The starting design is an antibody Fv that sits against a largely helical surface of the cell division protein DivIVA from Bacillaceae, with its light chain also reaching nearby strands and loops.

Target sequence: MKYFTVEEANQLLPVIIRELEALQQLQLSFVKFYDQLEKLRLSDNPPDEDFFVLESKLDFMEMEAQSYIHNIHAFGAELKDIHAGLVDFPAMIENEEVLLCWRQGEPAITHYHGIEEGYTNRKSLEN

Starting design: VH: QVQLVQSGAEVKKPGASVKVSCKAFGYTFTSFYIHWVRQAPGQGLEWVGWINPNSGDTNYAQKFQGRVTMTRDTSISTAYMELSRLRSDDTAVYYCARSLSIFLPMDIWGQGTMVTVSS VL: DIQMTQSPSSVSASVGDRVTIACRASESVFEALNWYQQRPGKAPQLLIYAASYLQSGVPSRFSGSGSGTDFTLTINSLQPEDFATYYCQQSDYFNSTFGGGTKLEIK

Computed backbone of the complex, before any changes:
């Protein structure tokens, strides 16, 4: 397991943000194609080719979603919530294992919490 | 017809384990996530976790980490949830439900399996 | 974890009434908010997905709206079969959270 300094984690934020935003954008596309697929299932005598195209698109998008999640985790970060944009980074503070806590929209990491705690229990980094 | 059919009711003692099955009919089992959701008597819905039947990957709610194991057998289109070290507050109806994607809803639900944990 | 708060916890209404049920998320879930109906003794059934999309087979008297943190389910011209408990849900790859439920009862 990699432990981050605040500086190391902050340096990754631009790359993390790109992966996270791409993942969030896929949600809109999933809903769009799912709605199309459900409408096709209800239509009279739909072509098999149309089902194949939509199903293949959804399969490809699932693989893309898994790839974005994998990329975030491969840096050693921990994606905790896609919609809220919550990402944790393992760290050591005063010989205790903690998680540096970042929420999308924050310009830098300014908080942390214990391993068994979450966003709502996070504490400000001092200095 | 698309449906999920669960195993029958279980009565267990505290400290035991239970394994509930969920068999899929009428669709490609490996194309949908299987979620497990429980409901204690008179209470609301509580998400337990999901399994991806294609990869076998799982994700569990923090509350159940270390006590729940989700598995599947793709040859018979069946998902399983095993809950160990049972307590009386694990008494609930356990539902399985499918979703096509990590961003899509649970569109088909099983009938539920009552698990009763009592001394 | 994102907390989902439903209000009211119960509502009493008559056939033909218009009923609105609220759901609030502790963090933005954008439009990733689903609604389920559960009749007594039955499994939940999907009504609305992505805040406002009607699941196939659901009557048009049901509608959903909202985005971000504040969402509503509206039932126009309440029918006898609509007396049930309604749950909102946000779903995410890593965590899925249900609201506490709203029980709709006959007045």
């Amino acid at each position: 397991m990699k432990y981050f300094t605040v500086e190391e984690a902050n340096q990754l934020l631009p790359v993390i943000i790109r992966e996270l935003e791409a993942l969030q954008q896929l949600q809109l596309s999933f809903v769009k194609f799912y709605d199309q697929l459900e409408k096709l299932r209800l239509s009279d005598n739909p072509p098999d080719e149309d089902f194949f195209v939509l199903e293949s698109k959804l399969d490809f998008m699932e693989m893309e979603a898994q790839s974005y999640i994998h990329n975030i985790h491969a840096f050693g970060a921990e994606l905790k919530d896609i919609h809220a944009g919550l990402v944790d980074f393992p760290a050591m503070i005063e010989n205790e294992e903690v998680l540096l806590c970042w929420r999308q929209g924050e310009p830098a990491i300014t908080h942390y919490h214990g391993i068994e705690e979450g966003y709502t229990n996070r504490k400000s980094l001092e200095n | 017809q698309v449906q999920l059919v669960q195993s029958g009711a279980e009565v267990k003692k505290p400290g035991a384990s239970v394994k509930v099955s969920c068999k899929a009919f009428g669709y490609t089992f490996t194309s949908f996530y299987i979620h497990w959701v429980r409901q204690a008597p008179g209470q609301g819905l509580e998400w337990v976790g999901w399994i991806n039947p294609n990869s076998g990957d799982t994700n569990y709610a923090q509350k159940f980490q270390g006590r729940v194991t989700m598995t599947r057998d793709t040859s018979i289109s069946t998902a399983y949830m095993e809950l160990s070290r049972l307590r009386s507050d694990d008494t609930a109806v356990y539902y399985c439900a499918r979703s096509l994607s990590i961003f899509l809803p649970m569109d088909i639900w099983g009938q539920g399996t009552m698990v009763t944990v009592s001394s | 974890d994102i907390q989902m708060t439903q209000s009211p916890s119960s509502v009493s209404a008559s056939v033909g009434d218009r009923v609105t049920i609220a759901c609030r998320a502790s963090e933005s879930v954008f439009e990733a908010l689903n609604w389920y109906q559960q009749r007594p003794g039955k499994a939940p059934q999907l009504l609305i997905y992505a805040a406002s999309y009607l699941q196939s087979g659901v009557p048009s008297r049901f509608s959903g709206s909202g985005s971000g943190t504040d969402f509503t389910l509206t039932i126009n011209s309440l029918q006898p079969e609509d007396f049930a408990t309604y749950y909102c849900q946000q779903s995410d790859y890593f965590n899925s959270t249900f609201g506490g439920g709203t029980k709709l009862e006959i007045k």

Residues are numbered sequentially along each chain, not by an antibody scheme. Heavy-chain CDR-H3 rests F103 against target L23, Q27, F30 and I82, and L104 against target F30, V31 and Y34. Light-chain CDR-L3 runs along the target stretch from L79 to H83, with CDR-L1 beside it, while CDR-L2 meets the target helix around V31 and E38. All structures and binding effects here come from a computer model of the interface and have not been measured.

## Light-chain S28→T

With S28→T introduced, predicted affinity for the target holds about steady. This CDR-L1 serine only grazes target H83 and A84, and threonine keeps just the glancing contact with H83. The extra methyl group appears to find nothing useful to do, so the starting design remains the baseline.

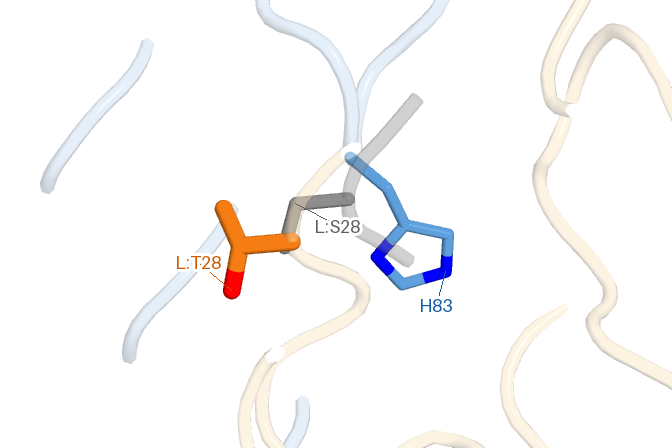
Light-chain S28→T beside target H83, with the old side chain in gray, the new one in orange and the target in blue. Dashes in these pictures mark polar contacts in a single prediction; the text follows the consensus of the predictions, so the two can differ.

## Light-chain F30→L

F30→L is predicted to enhance affinity. The CDR-L1 phenylalanine lies against target Q24, whereas leucine touches both Q24 and H83. Heavy-chain F103 also picks up target H83, and light-chain E27 gains a hydrogen bond to target Y119, although the backbone of light-chain S91 loses its bond to H83. A smaller, more flexible hydrophobic side chain may let the loops settle better around the histidine. This mutant becomes the baseline.

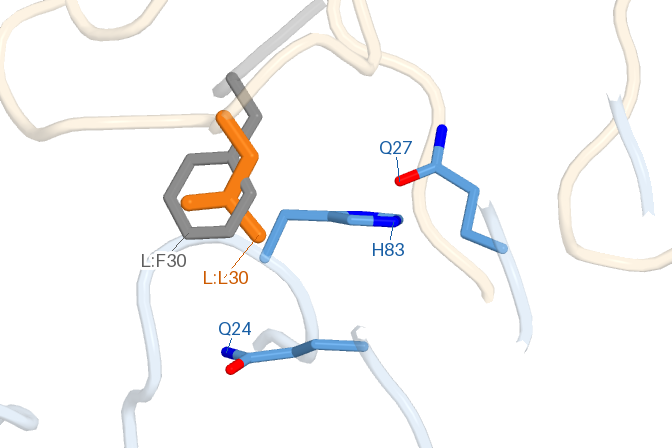
Light-chain F30→L with target Q24, Q27 and H83.

## Heavy-chain F103→H

Judged against the baseline, F103→H gives far weaker predicted binding. The phenylalanine nestles among target L23, Q27, F30, A65, I82 and H83, and the mutant cannot be placed reliably on the target. Histidine keeps a flat ring but is smaller and more polar, which probably suits this largely hydrophobic pocket poorly.

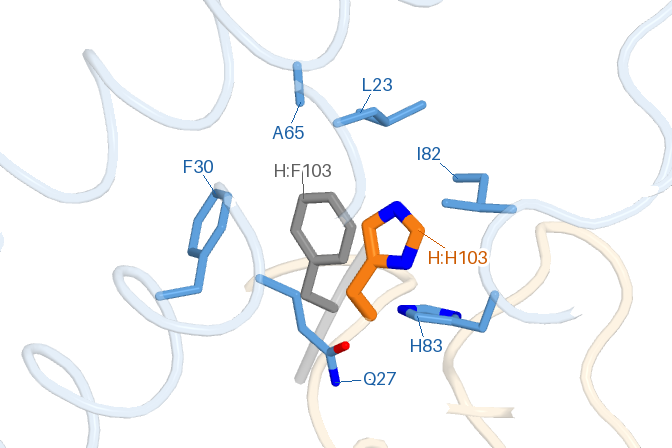
Heavy-chain F103→H laid onto the baseline pose, among target L23, Q27, F30, A65, I82 and H83.

## Light-chain Q90→V

With Q90→V in place, computed affinity falls sharply. The CDR-L3 glutamine only brushes target D81 and H83 in the baseline. Valine packs against H83, and light-chain S91 and D92 gain contacts there too, but heavy-chain F103 loses that histidine and light-chain E27 loses target Y119. Glutamine here often supports the shape of CDR-L3 through internal hydrogen bonds, so a disturbed loop is a plausible cause. Q90 stays.

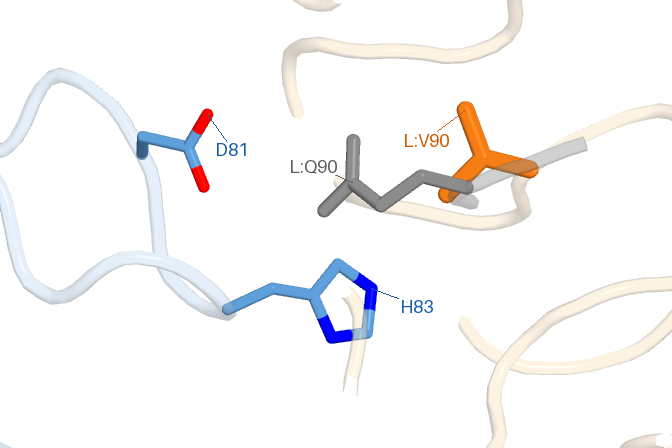
Light-chain Q90→V next to target D81 and H83.

## Light-chain S56→T

S56→T comes out as roughly affinity-neutral in the model. Either residue at this CDR-L2 position hydrogen-bonds to target E38 and touches L42, consistent with both having a hydroxyl. Elsewhere, light-chain Q55 loses a bond to target E38 and light-chain Y93 gains contact with target I82. The baseline is unchanged.

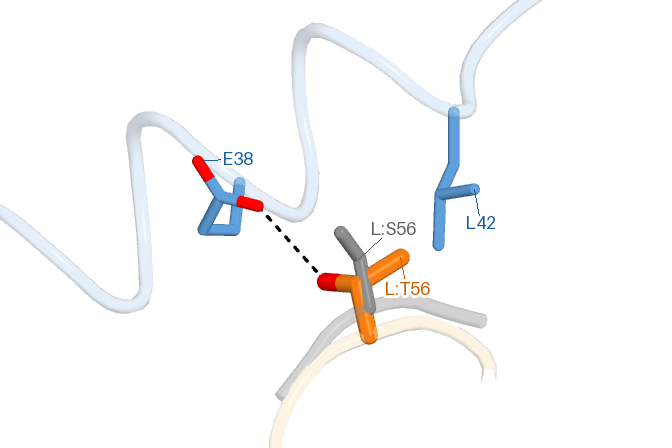
Light-chain S56→T alongside target E38 and L42.

## Heavy-chain I102→Y

Compared with the baseline, I102→Y greatly diminishes predicted binding. The CDR-H3 isoleucine lies just within reach of target E62, A65, Q66, I69 and I82, and the tyrosine mutant has no dependable bound arrangement. Light contact need not mean spare room: a long aromatic side chain may crowd the target helix and displace the neighbouring heavy-chain F103.

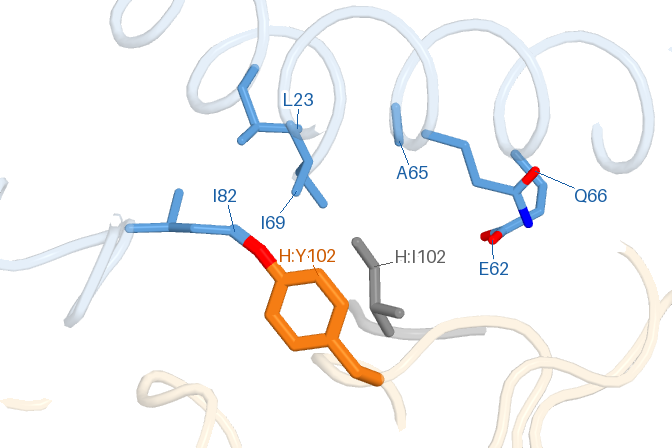
Heavy-chain I102→Y with target L23, E62, A65, Q66, I69 and I82.

## Light-chain A32→V

Once A32→V is introduced, modelled affinity drops steeply. This CDR-L1 alanine sits against target H83, and valine reaches Q27 as well. Light-chain S91 and D92 gain contacts with the histidine, but heavy-chain F103 loses both it and target A65. The branched side chain may take up space that CDR-H3 needs, so alanine is kept.

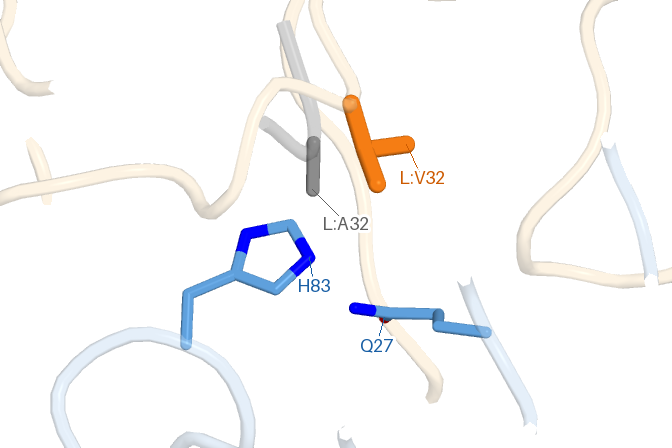
Light-chain A32→V near target Q27 and H83.

## Light-chain D92→E

D92→E is strongly affinity-reducing in the prediction. The CDR-L3 aspartate lies against target D81 and I82 and hydrogen-bonds to the backbone of I82 and H83, as well as to the H83 side chain. With glutamate, the model finds no convincing complex. The added methylene probably spoils that short-range geometry while keeping a negative charge near target D81.

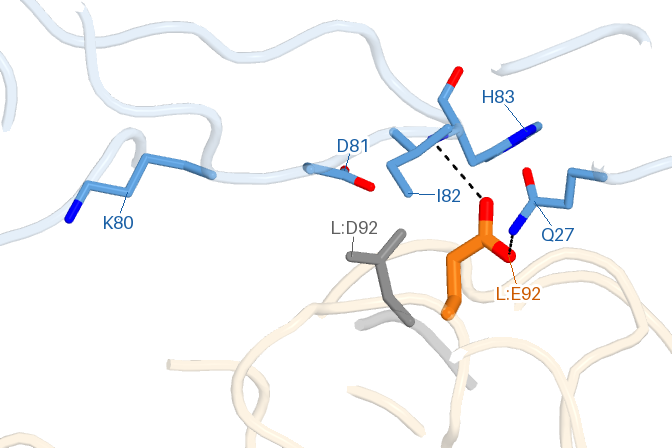
Light-chain D92→E with target Q27, K80, D81, I82 and H83.

## Heavy-chain I102→R

Against the baseline, I102→R is expected to bind far less well. Target E62 is among the isoleucine's loose neighbours and could in principle pair with arginine, but the mutant's position on the target is too uncertain to assign contacts. Arginine and tyrosine differ in charge yet both extend well beyond isoleucine, which suggests that space is limiting here.

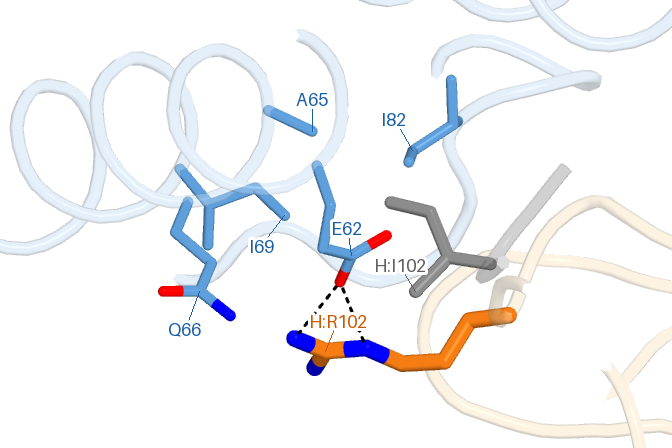
Heavy-chain I102→R facing target E62, A65, Q66, I69 and I82.

## Light-chain F94→Y

With F94→Y, predicted affinity falls a long way. The CDR-L3 phenylalanine contacts target H73, L79, K80 and I82. Tyrosine hydrogen-bonds to H73 and keeps L79 and K80, but gives up I82, which light-chain Y93 now touches. Heavy-chain F103 also loses target A65 and H83, and light-chain E27 loses its bond to target Y119. Accommodating the hydroxyl seems to shift the interface at a cost that the new bond cannot repay.

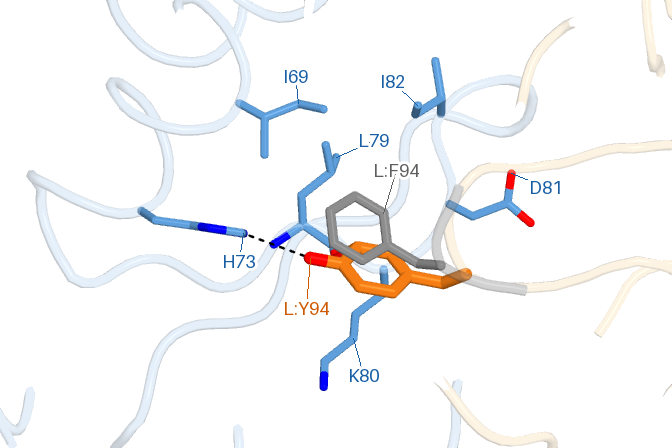
Light-chain F94→Y among target I69, H73, L79, K80, D81 and I82.

## Heavy-chain F103→E

The model marks F103→E as severely affinity-reducing. The aromatic ring that fills the pocket around target L23, F30 and I82 is gone, and no trustworthy pose remains. Burying a carboxylate there would be costly. Together with the histidine mutant, this points to a need for a large nonpolar side chain.

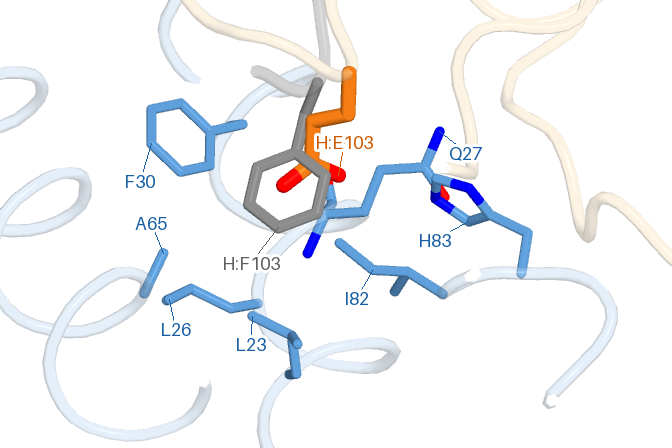
Heavy-chain F103→E overlaid on the baseline pose, with target L23, L26, Q27, F30, A65, I82 and H83.

## Light-chain S91→D

Judged against the baseline, which carries light-chain F30→L, S91→D improves predicted binding. Serine and aspartate both merely skim target H83 from CDR-L3. Elsewhere, heavy-chain I102 gains target E62 and light-chain F94 gains target I69, while heavy-chain F103 loses target A65 and light-chain Y93 stops packing against target Q66. These exchanges do not clearly explain the improvement. The mutation is carried into the new baseline.

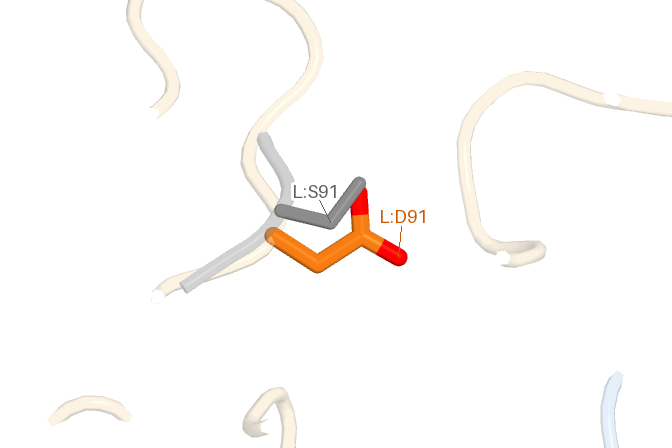
Light-chain S91→D, with no target residue close enough to be drawn.

## Heavy-chain D107→I

With D107→I added, computed affinity stays about level. In the baseline this CDR-H3 aspartate sits near the like-charged target E38; isoleucine removes that pairing and lightly touches target Y34. Heavy-chain L100 gains target Y34, heavy-chain F103 trades target I82 and H83 for A65, and light-chain Q55 loses a hydrogen bond to Y34. The gains and losses may simply cancel, and the mutation is not kept.

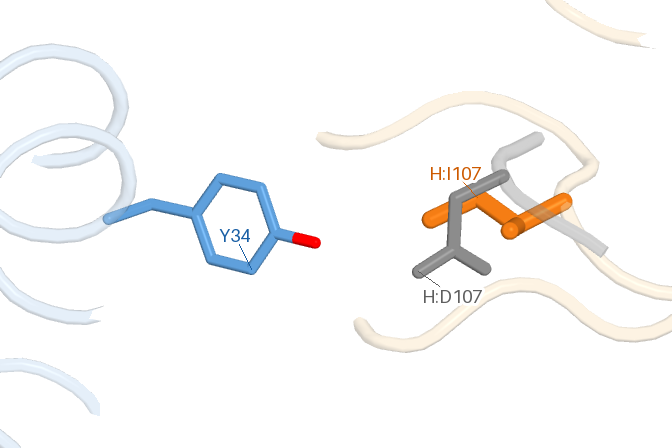
Heavy-chain D107→I beside target Y34.

## Light-chain D92→P

D92→P registers as affinity-enhancing in the model. The aspartate packs against target D81 and I82 and bonds to the backbone of I82 and H83, whereas proline makes no persistent target contact. Heavy-chain L100 gains target Y34, light-chain I2 gains target L86, and heavy-chain F103 exchanges target I82 and H83 for A65. Heavy-chain D107 is also no longer close to target E38.

Proline may help by stiffening CDR-L3 and removing a negative charge beside target D81 and light-chain D91. That reading fits the glutamate mutant, which keeps the charge, although it was evaluated before light-chain S91→D was present. The proline is kept.

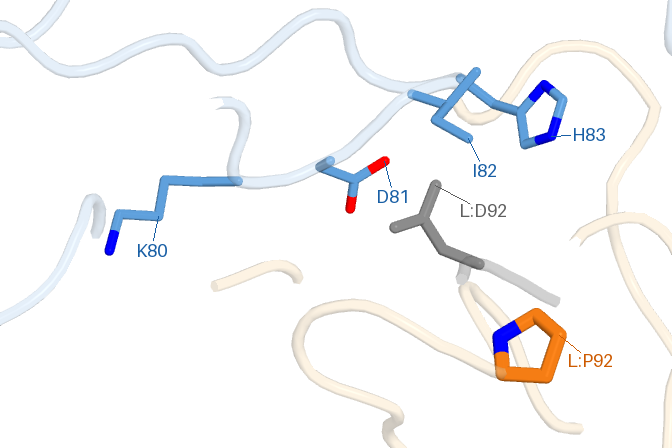
Light-chain D92→P with target K80, D81, I82 and H83.

## The best design and what the target wants

The best design of the series is light-chain F30→L + S91→D + D92→P, with the heavy chain unchanged. It is predicted to bind far better than the starting design, and its interface is modelled with confidence.

Final design: VH: QVQLVQSGAEVKKPGASVKVSCKAFGYTFTSFYIHWVRQAPGQGLEWVGWINPNSGDTNYAQKFQGRVTMTRDTSISTAYMELSRLRSDDTAVYYCARSLSIFLPMDIWGQGTMVTVSS VL: DIQMTQSPSSVSASVGDRVTIACRASESVLEALNWYQQRPGKAPQLLIYAASYLQSGVPSRFSGSGSGTDFTLTINSLQPEDFATYYCQQDPYFNSTFGGGTKLEIK

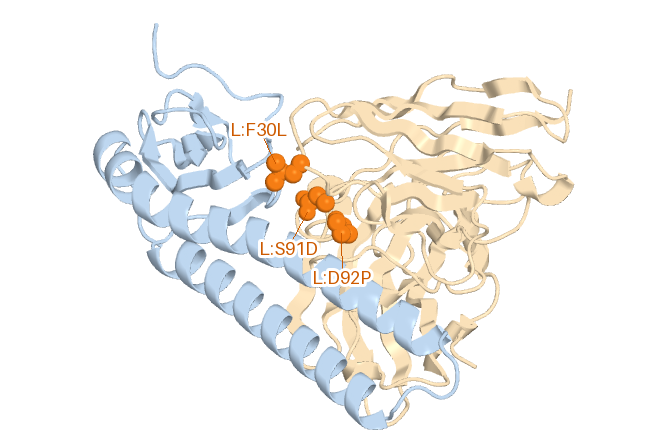
The whole final complex, with the target in pale blue, the binder in pale orange and the side chains that differ from the start as orange spheres.

The predictions favor a hydrophobic core supplied by CDR-H3. Heavy-chain F103 packs among target L23, L26, Q27, F30 and A65, supported by heavy-chain L100 and L104 on target Y34 and a compact isoleucine at heavy-chain 102. On the light chain, they favor leucine at 30 and alanine at 32 against target H83, and phenylalanine at 94 against target I69, L79, K80 and I82. CDR-L3 does best with glutamine at 90, aspartate at 91 and proline at 92, perhaps for the sake of loop shape, since light-chain D91 ends up near the like-charged target D81.

Polar contacts flank this core, from heavy-chain Y33 to target E62 and Q66 and from light-chain E27 to target R103 and Y119, though no mutant tests them directly. Light-chain 28 and 56 and heavy-chain 107 tolerate the substitutions tried. The predictions argue against polar or charged residues at heavy-chain 103, longer side chains at heavy-chain 102, valine at light-chain 32 or 90, glutamate at light-chain 92 and an added hydroxyl at light-chain 94.